Engineer: The target is a type II toxin-antitoxin system VapC family toxin from Acidicapsa: MKLLLDTNALLWMMNGSPQLSQRANAAIRSLSNEGFVSIGSIWEAAIKHRSGNLPQAATLLSDPRAVLANLNLTPLPLHLEHAKLAGLMTNSHKDPLNRMIAAQAILEGLTLVSADAIFDSMLVTRLW

The starting binder is this nanobody: EVQLVESGGGLVQAGGSLGLSCSASGLTDSILITGWYRQAPGKQREFVARIVIGGTTNYADTVKGRFTISRDNAKNTVYLQMNSLKPEDTAVYYCSSFASDDNTYWGQGTLVTVSS

Folding the sequences together gives this model.
Amino acid sequence: MKLLLDTNALLWMMNGSPQLSQRANAAIRSLSNEGFVSIGSIWEAAIKHRSGNLPQAATLLSDPRAVLANLNLTPLPLHLEHAKLAGLMTNSHKDPLNRMIAAQAILEGLTLVSADAIFDSMLVTRLW
Amino acid sequence: EVQLVESGGGLVQAGGSLGLSCSASGLTDSILITGWYRQAPGKQREFVARIVIGGTTNYADTVKGRFTISRDNAKNTVYLQMNSLKPEDTAVYYCSSFASDDNTYWGQGTLVTVSS
Repeated sequence: MKLLLDTNALLWMMNGSPQLSQRANAAIRSLSNEGFVSIGSIWEAAIKHRSGNLPQAATLLSDPRAVLANLNLTPLPLHLEHAKLAGLMTNSHKDPLNRMIAAQAILEGLTLVSADAIFDSMLVTRLW
Repeated sequence: EVQLVESGGGLVQAGGSLGLSCSASGLTDSILITGWYRQAPGKQREFVARIVIGGTTNYADTVKGRFTISRDNAKNTVYLQMNSLKPEDTAVYYCSSFASDDNTYWGQGTLVTVSS
């Protein structure tokens, strides 16, 4: 499988949090799977860390490329079609990152690793 | 509001072909994503194929190379061409769309039976 982690899943994996489901943890660690992280998640983590709302992101933000590489995760860049599809979605939940991550998962054919069931209604293939 | 109606299901011999249609009506300009899903008896519904408003398509690994999704915007219809059918393709096939109004719409399904 090709996986896309949302921001929370990435942080929970990094910190060994029990909030990462056993199924998600097993999928991310499987050698037969390929894991990706949106560069939008790095942007979100930086905003929240700067405001004091995400102190646990300090390690990620010190060297995001090295942290992701050590976890065998590939940064997923934002492309023009990702932005276009995300912009056409209505964000009834006031979370523009959900729209961007959903668009990336759909357009790149990725399975989204996320605890958030809102993605199911967007026709995203979700694992949790 | 969007309404979806599937058609084209039926009985076909293994190795045969079948084309499904998903006709959309209502606020069809709001449709962003249309996909095909299937549910075999006693199994969970599974993804088959999708087409996005910009033309991008994705397929489940189990159908790659055998199935083709396409869209005719003039007719507001999405097609699923199924070739080299196998008995394990037997299922009820559902069309589903996600629209810019933040709603998900489902058709009622069409039965495909592949006999050995």

Analyst: All the structures and binding outcomes here are predicted by a model, not measured.

Engineer: Numbering sequentially along each chain, the first binder mutant is V52L/S97Y/F98L. How does it fare?

Analyst: It ranks far worse than the start, which remains the template. Originally, V52 in CDR2 rests against target L85 and L107. In CDR3, S97 grazes target L123, while F98 covers target M89, S121, M122 and L123. The mutant has no reliable predicted pose, so there are no new contacts to compare, and no single mutation can be blamed.

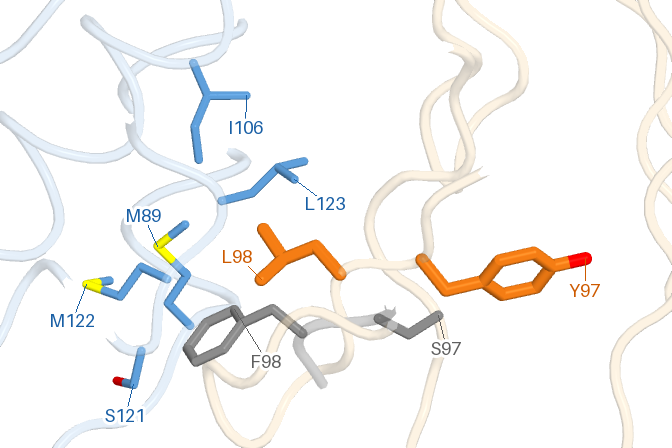
F98L and S97Y beside target M89, I106 and S121 to L123, with old side chains gray, new ones orange and target residues blue. Here and below, any dashes link polar atoms that lie close in one sampled model; the text goes by what most predictions agree on, which may be fewer bonds.

Engineer: What about L32I/I53R/S96T?

Analyst: By the model, it is far less likely to bind. In the template, CDR1's L32 lies against target L88 and M89, CDR2's I53 brushes target L85 and L88, and CDR3's S96 meets target L123. Added charge or altered branching may suit these nonpolar surfaces poorly, but the mutant's placement is too uncertain to tell.

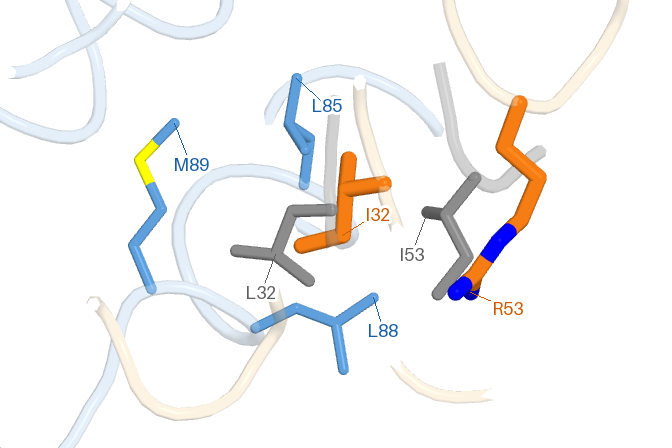
L32I and I53R with target L85, L88 and M89.

Engineer: And I33L alone, in CDR1?

Analyst: That ranks better and becomes the template. Leucine touches target I106 and L123, just as isoleucine does, while binder D102 loses a hydrogen bond to target S92. The contacts don't explain the gain. Possibly a side chain that branches farther from the backbone fits this hydrophobic spot more comfortably.

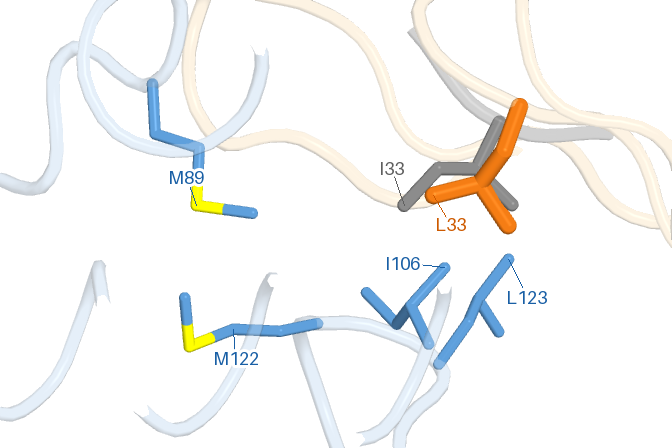
I33L among target M89, I106, M122 and L123.

Engineer: With L33 in place, what does R50Q do in CDR2?

Analyst: The mutant ranks worse, so R50 stays. Glutamine keeps arginine's hydrogen bond to the backbone of target L123. Binder N58 even gains one to the backbone of target I106, and binder D102 regains its bond to target S92. Those contacts leave the drop unexplained, though arginine's reach or charge may matter.

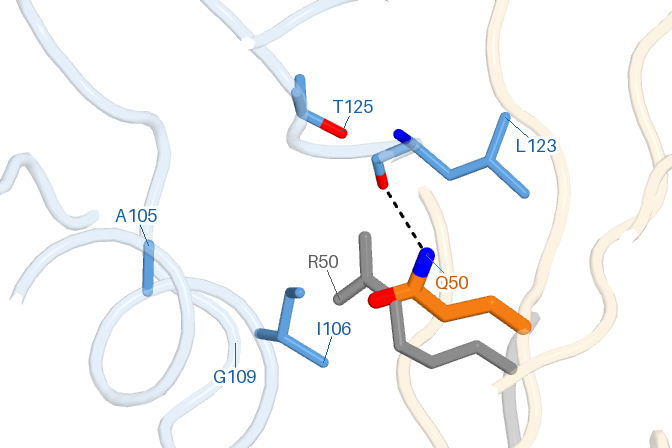
R50Q near target I106, G109, L123 and T125.

Engineer: How does V52T, in the same loop, compare?

Analyst: It is much less likely to bind, by the model. Valine sits against target L85 and L107, whereas the threonine mutant cannot be placed with confidence. Threonine has nearly the same shape but replaces a methyl with a hydroxyl, which suggests that these leucines need a nonpolar partner.

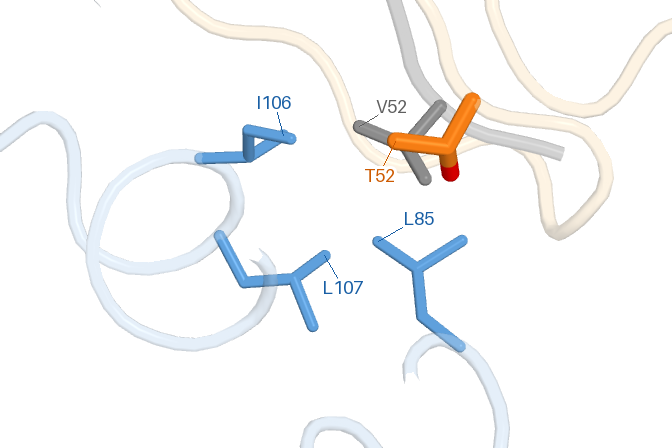
V52T beside target L85, I106 and L107.

Engineer: Next is F98I/D102G, both in CDR3.

Analyst: This pair ranks far below the template. There, F98 spans target M89 and S121 to L123, while D102 touches target T90 and N91 and hydrogen-bonds to the backbone of target N91 and S92. No dependable pose emerges for the mutant. Losing the broad ring could hurt, as could replacing a bonding side chain with flexible glycine.

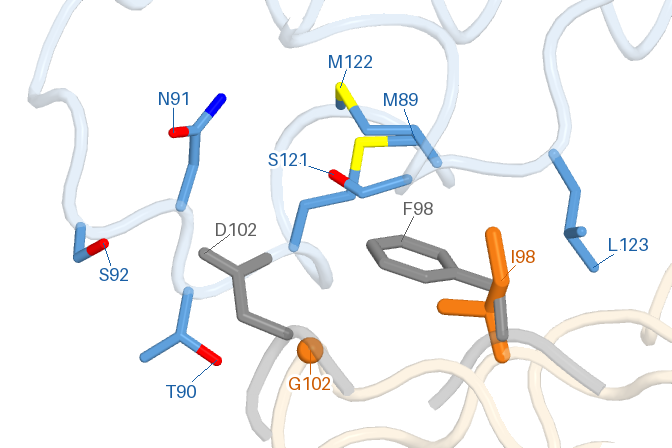
F98I and D102G overlaid on the template's pose, with target M89 to S92 and S121 to L123.

Engineer: Back in CDR2, what happens with R50G/T56N?

Analyst: Binding becomes far less likely, according to the model. The template's R50 bonds to the backbone of target L123, and its T56 leans on target L107. Glycine has no side chain to make that bond, and asparagine lacks threonine's methyl. Either could matter, but the mutant's position on the target is unresolved.

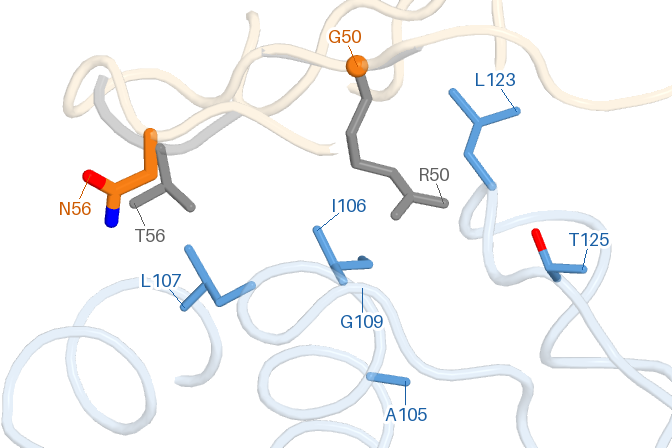
R50G and T56N overlaid on the template's pose, near target I106, L107, L123 and T125.

Engineer: And S96D/S100Q in CDR3?

Analyst: It ranks far worse. Binder S96 normally sits against target L123, and the backbone of binder S100 hydrogen-bonds to target T90. A carboxylate beside leucine could be costly, since it would shed water without gaining a charged partner. The mutant yields no trustworthy pose, however, and the two mutations aren't separated.

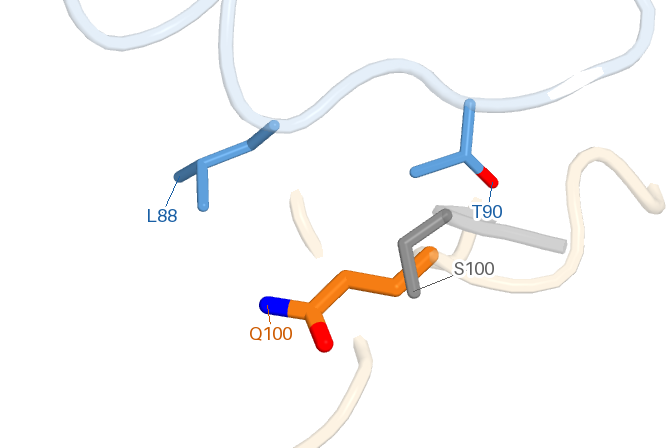
S100Q with target L88 and T90.

Engineer: What does L33Y/S100P give?

Analyst: A better ranking, and both mutations pass into the template. Y33 keeps leucine's contacts with target I106 and L123, reaches target L85 and M89, and hydrogen-bonds to the backbone of target M122. P100, which has no backbone NH, loses the bond to target T90 and only skims that region.

Elsewhere, binder Y37 trades packing on target L123 for a bond to its backbone, binder W106 meets that same leucine, and binder D101 bonds to target T90. Binder F98 loses target S121. Tyrosine's larger surface and hydroxyl plausibly drive the gain, though it isn't tested alone.

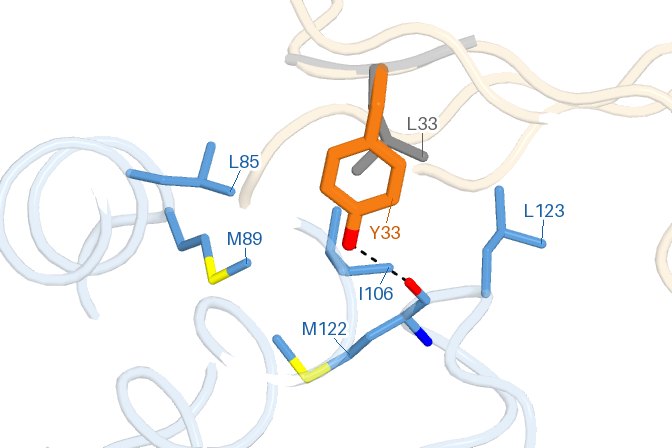
L33Y among target L85, M89, I106, M122 and L123.

Engineer: From that template, how does R50L/I53T/F98V do?

Analyst: The model makes it far less likely to bind. L50 still touches target I106 but cannot make arginine's bond to the backbone of target L123. T53 loses a light touch on target L88, and V98 keeps target L123 but not M122. Binder Y37 regains packing on target L123, while binder Y33 loses it and binder V52 leaves target L85. The smaller side chains together seem to thin the interface.

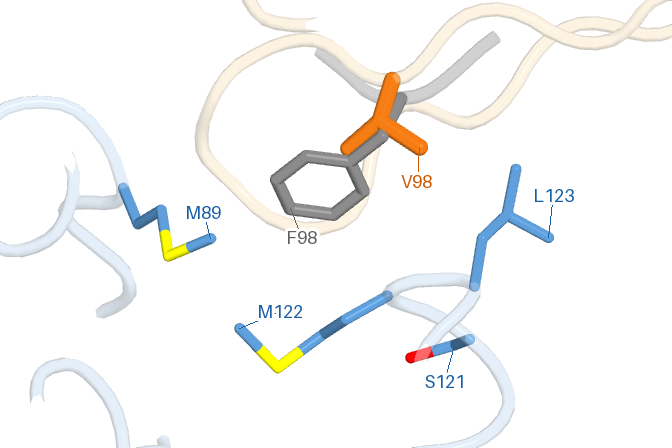
F98V beside target M89, S121, M122 and L123.

Engineer: What about Y33E/F98W/T104S?

Analyst: That ranks far worse, with no credible pose. In the template, Y33 lies among hydrophobic target residues, F98 meets target M122 and L123, and CDR3's T104 touches target L123 and bonds to the backbone of target S121. Glutamate's charge is a reasonable suspect, but tryptophan's bulk or the loss of threonine's methyl could contribute.

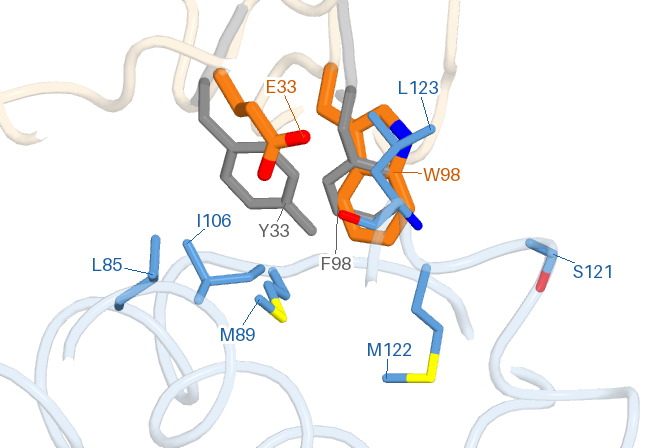
Y33E and F98W with target L85, M89, I106 and S121 to L123.

Engineer: How does L32M/Y33F/V52I compare?

Analyst: It falls far below the template in rank. All three original residues touch target L85, with L32 also on target L88 and M89, and V52 on target L107. Phenylalanine lacks the hydroxyl for bonding to the backbone of target M122, and the other mutations alter shape. New contacts can't be assigned reliably, but staying hydrophobic is apparently not enough.

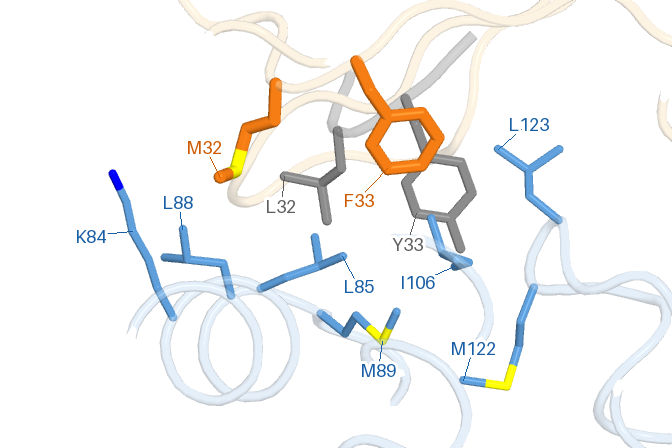
Y33F and L32M near target L85, L88, M89, I106, M122 and L123.

Engineer: And D29S/F98Y/P100Q?

Analyst: This mutant is more likely to bind, by the model, and all three mutations carry forward. Position 29 in CDR1 makes no lasting target contact before or after. Y98 keeps target M122 but gives up L123. Where proline only skims the surface, Q100 lies against target L88 and bonds to its backbone, while its own backbone bonds to target T90.

Binder Y33 adds packing on target M122, and binder D102 touches and bonds to target S92, though binder Y37 and D101 lose their hydrogen bonds to the target. Glutamine's contacts offer an attractive explanation, but its share is not isolated.

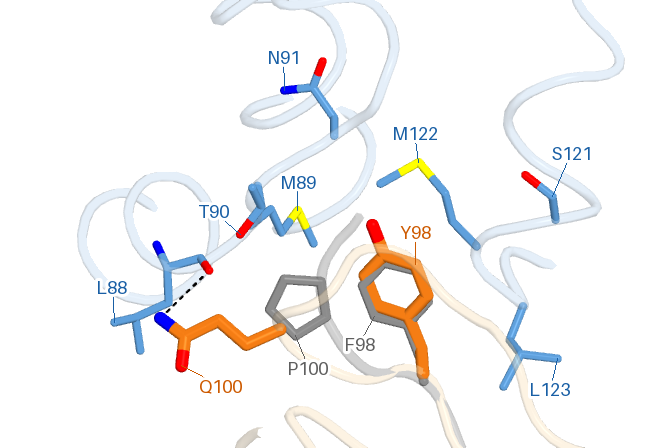
F98Y and P100Q with target L88 to N91 and S121 to L123.

Engineer: What comes of R50T/S96R/S97V?

Analyst: A far worse ranking. T50 hardly reaches target I106 and loses the bond to the backbone of target L123. R96 still meets that leucine, and V97 still only grazes it, but binder W106 loses contact with it. Binder N58 gains bonds to the backbone of target I106 and L107, evidently without compensating. This fits a need for arginine at 50, although the CDR3 mutations may also hurt.

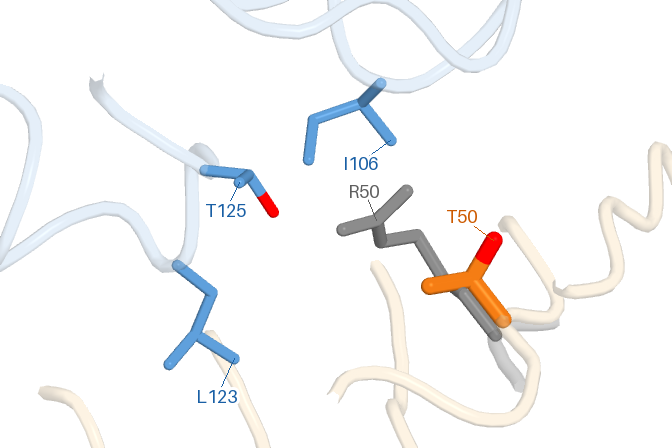
R50T beside target I106, L123 and T125.

Engineer: What does D102R do by itself?

Analyst: It makes binding less likely, by the model. Aspartate touches and hydrogen-bonds to target S92, whereas arginine rests against target T90 and N91 without that bond. Binder N58 gains a bond to the backbone of target L107. A short hydrogen-bond acceptor probably suits this polar target loop better than a long, positive donor.

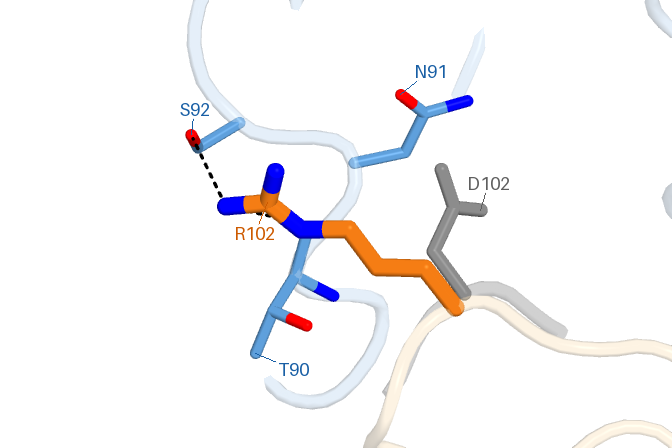
D102R with target T90, N91 and S92.

Engineer: And L32I on its own?

Analyst: It ranks far worse. Leucine touches target L88 and M89, but isoleucine retains only L88. Binder Y33 also loses target L85, and binder Q100 loses its bond to the backbone of target L88. The two side chains are isomers, so branching next to the backbone seems enough to disturb the neighboring contacts.

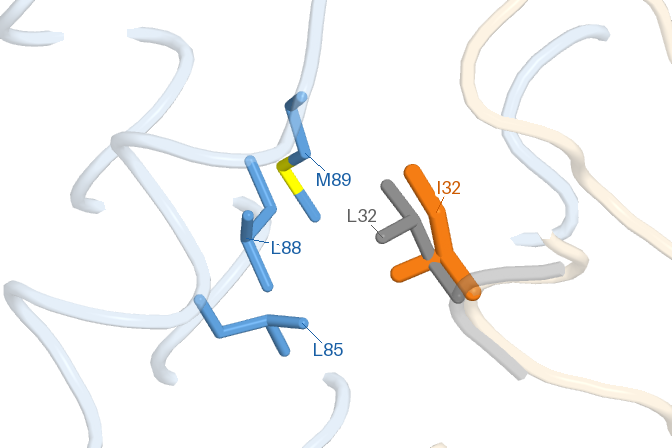
L32I beside target L85, L88 and M89.

Engineer: How does Y33E/N58G/S96F fare?

Analyst: By the model, it is far less likely to bind, and its pose is uncertain. The template's Y33 contacts target L85, M89, I106, M122 and L123, its N58 in CDR2 touches target G109, and its S96 meets target L123. Glutamate again brings charge to a hydrophobic patch, glycine may loosen CDR2, and phenylalanine may crowd the leucine. Their effects can't be separated.

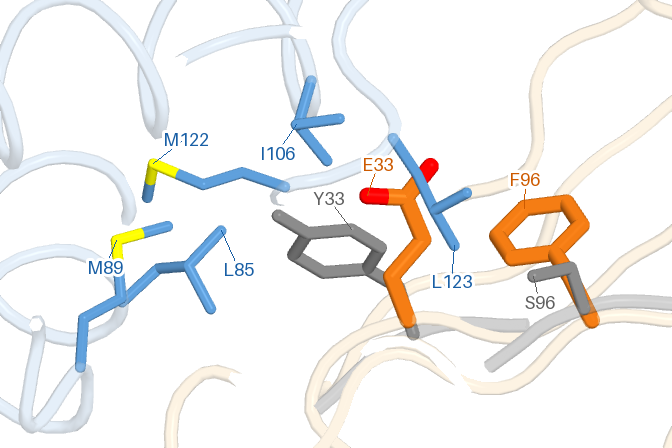
Y33E and S96F overlaid on the template's pose, with target L85, M89, I106, M122 and L123.

Engineer: Which design is best overall?

Analyst: The template carrying D29S/I33Y/F98Y/S100Q, which ranks far better than the start and has a confidently predicted interface: EVQLVESGGGLVQAGGSLGLSCSASGLTSSILYTGWYRQAPGKQREFVARIVIGGTTNYADTVKGRFTISRDNAKNTVYLQMNSLKPEDTAVYYCSSYAQDDNTYWGQGTLVTVSS

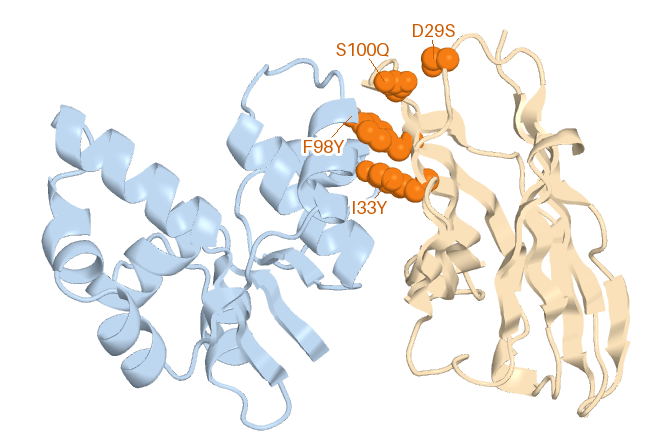
The whole final complex, with the target pale blue, the binder pale orange and side chains that differ from the start as orange spheres.

Engineer: So what does this target want from a binder?

Analyst: The predictions favor closely fitted cover for the target's hydrophobic L85, L88, M89, I106, L107, M122 and L123, combined with hydrogen bonds to nearby backbone. On the binder, that means tyrosine at 33, which supplies both, along with leucine at 32, nonpolar valine at 52 and arginine at 50, reaching the backbone of target L123.

In CDR3, they favor aspartate at 102 beside target S92. With less certainty, because those mutations come in groups, they also favor phenylalanine or tyrosine at 98, glutamine at 100 and a small serine at 96. Binder Y37, T104 and W106 complete the packing around target L123.

The single mutants argue against isoleucine at 32, a polar group at 52, glutamine at 50 and charge reversal at 102. The combined mutants suggest avoiding charge at 33 or 96 and aliphatic side chains at 98. Shape needs as much attention as chemistry here, since merely exchanging leucine and isoleucine changes the predicted chance of binding.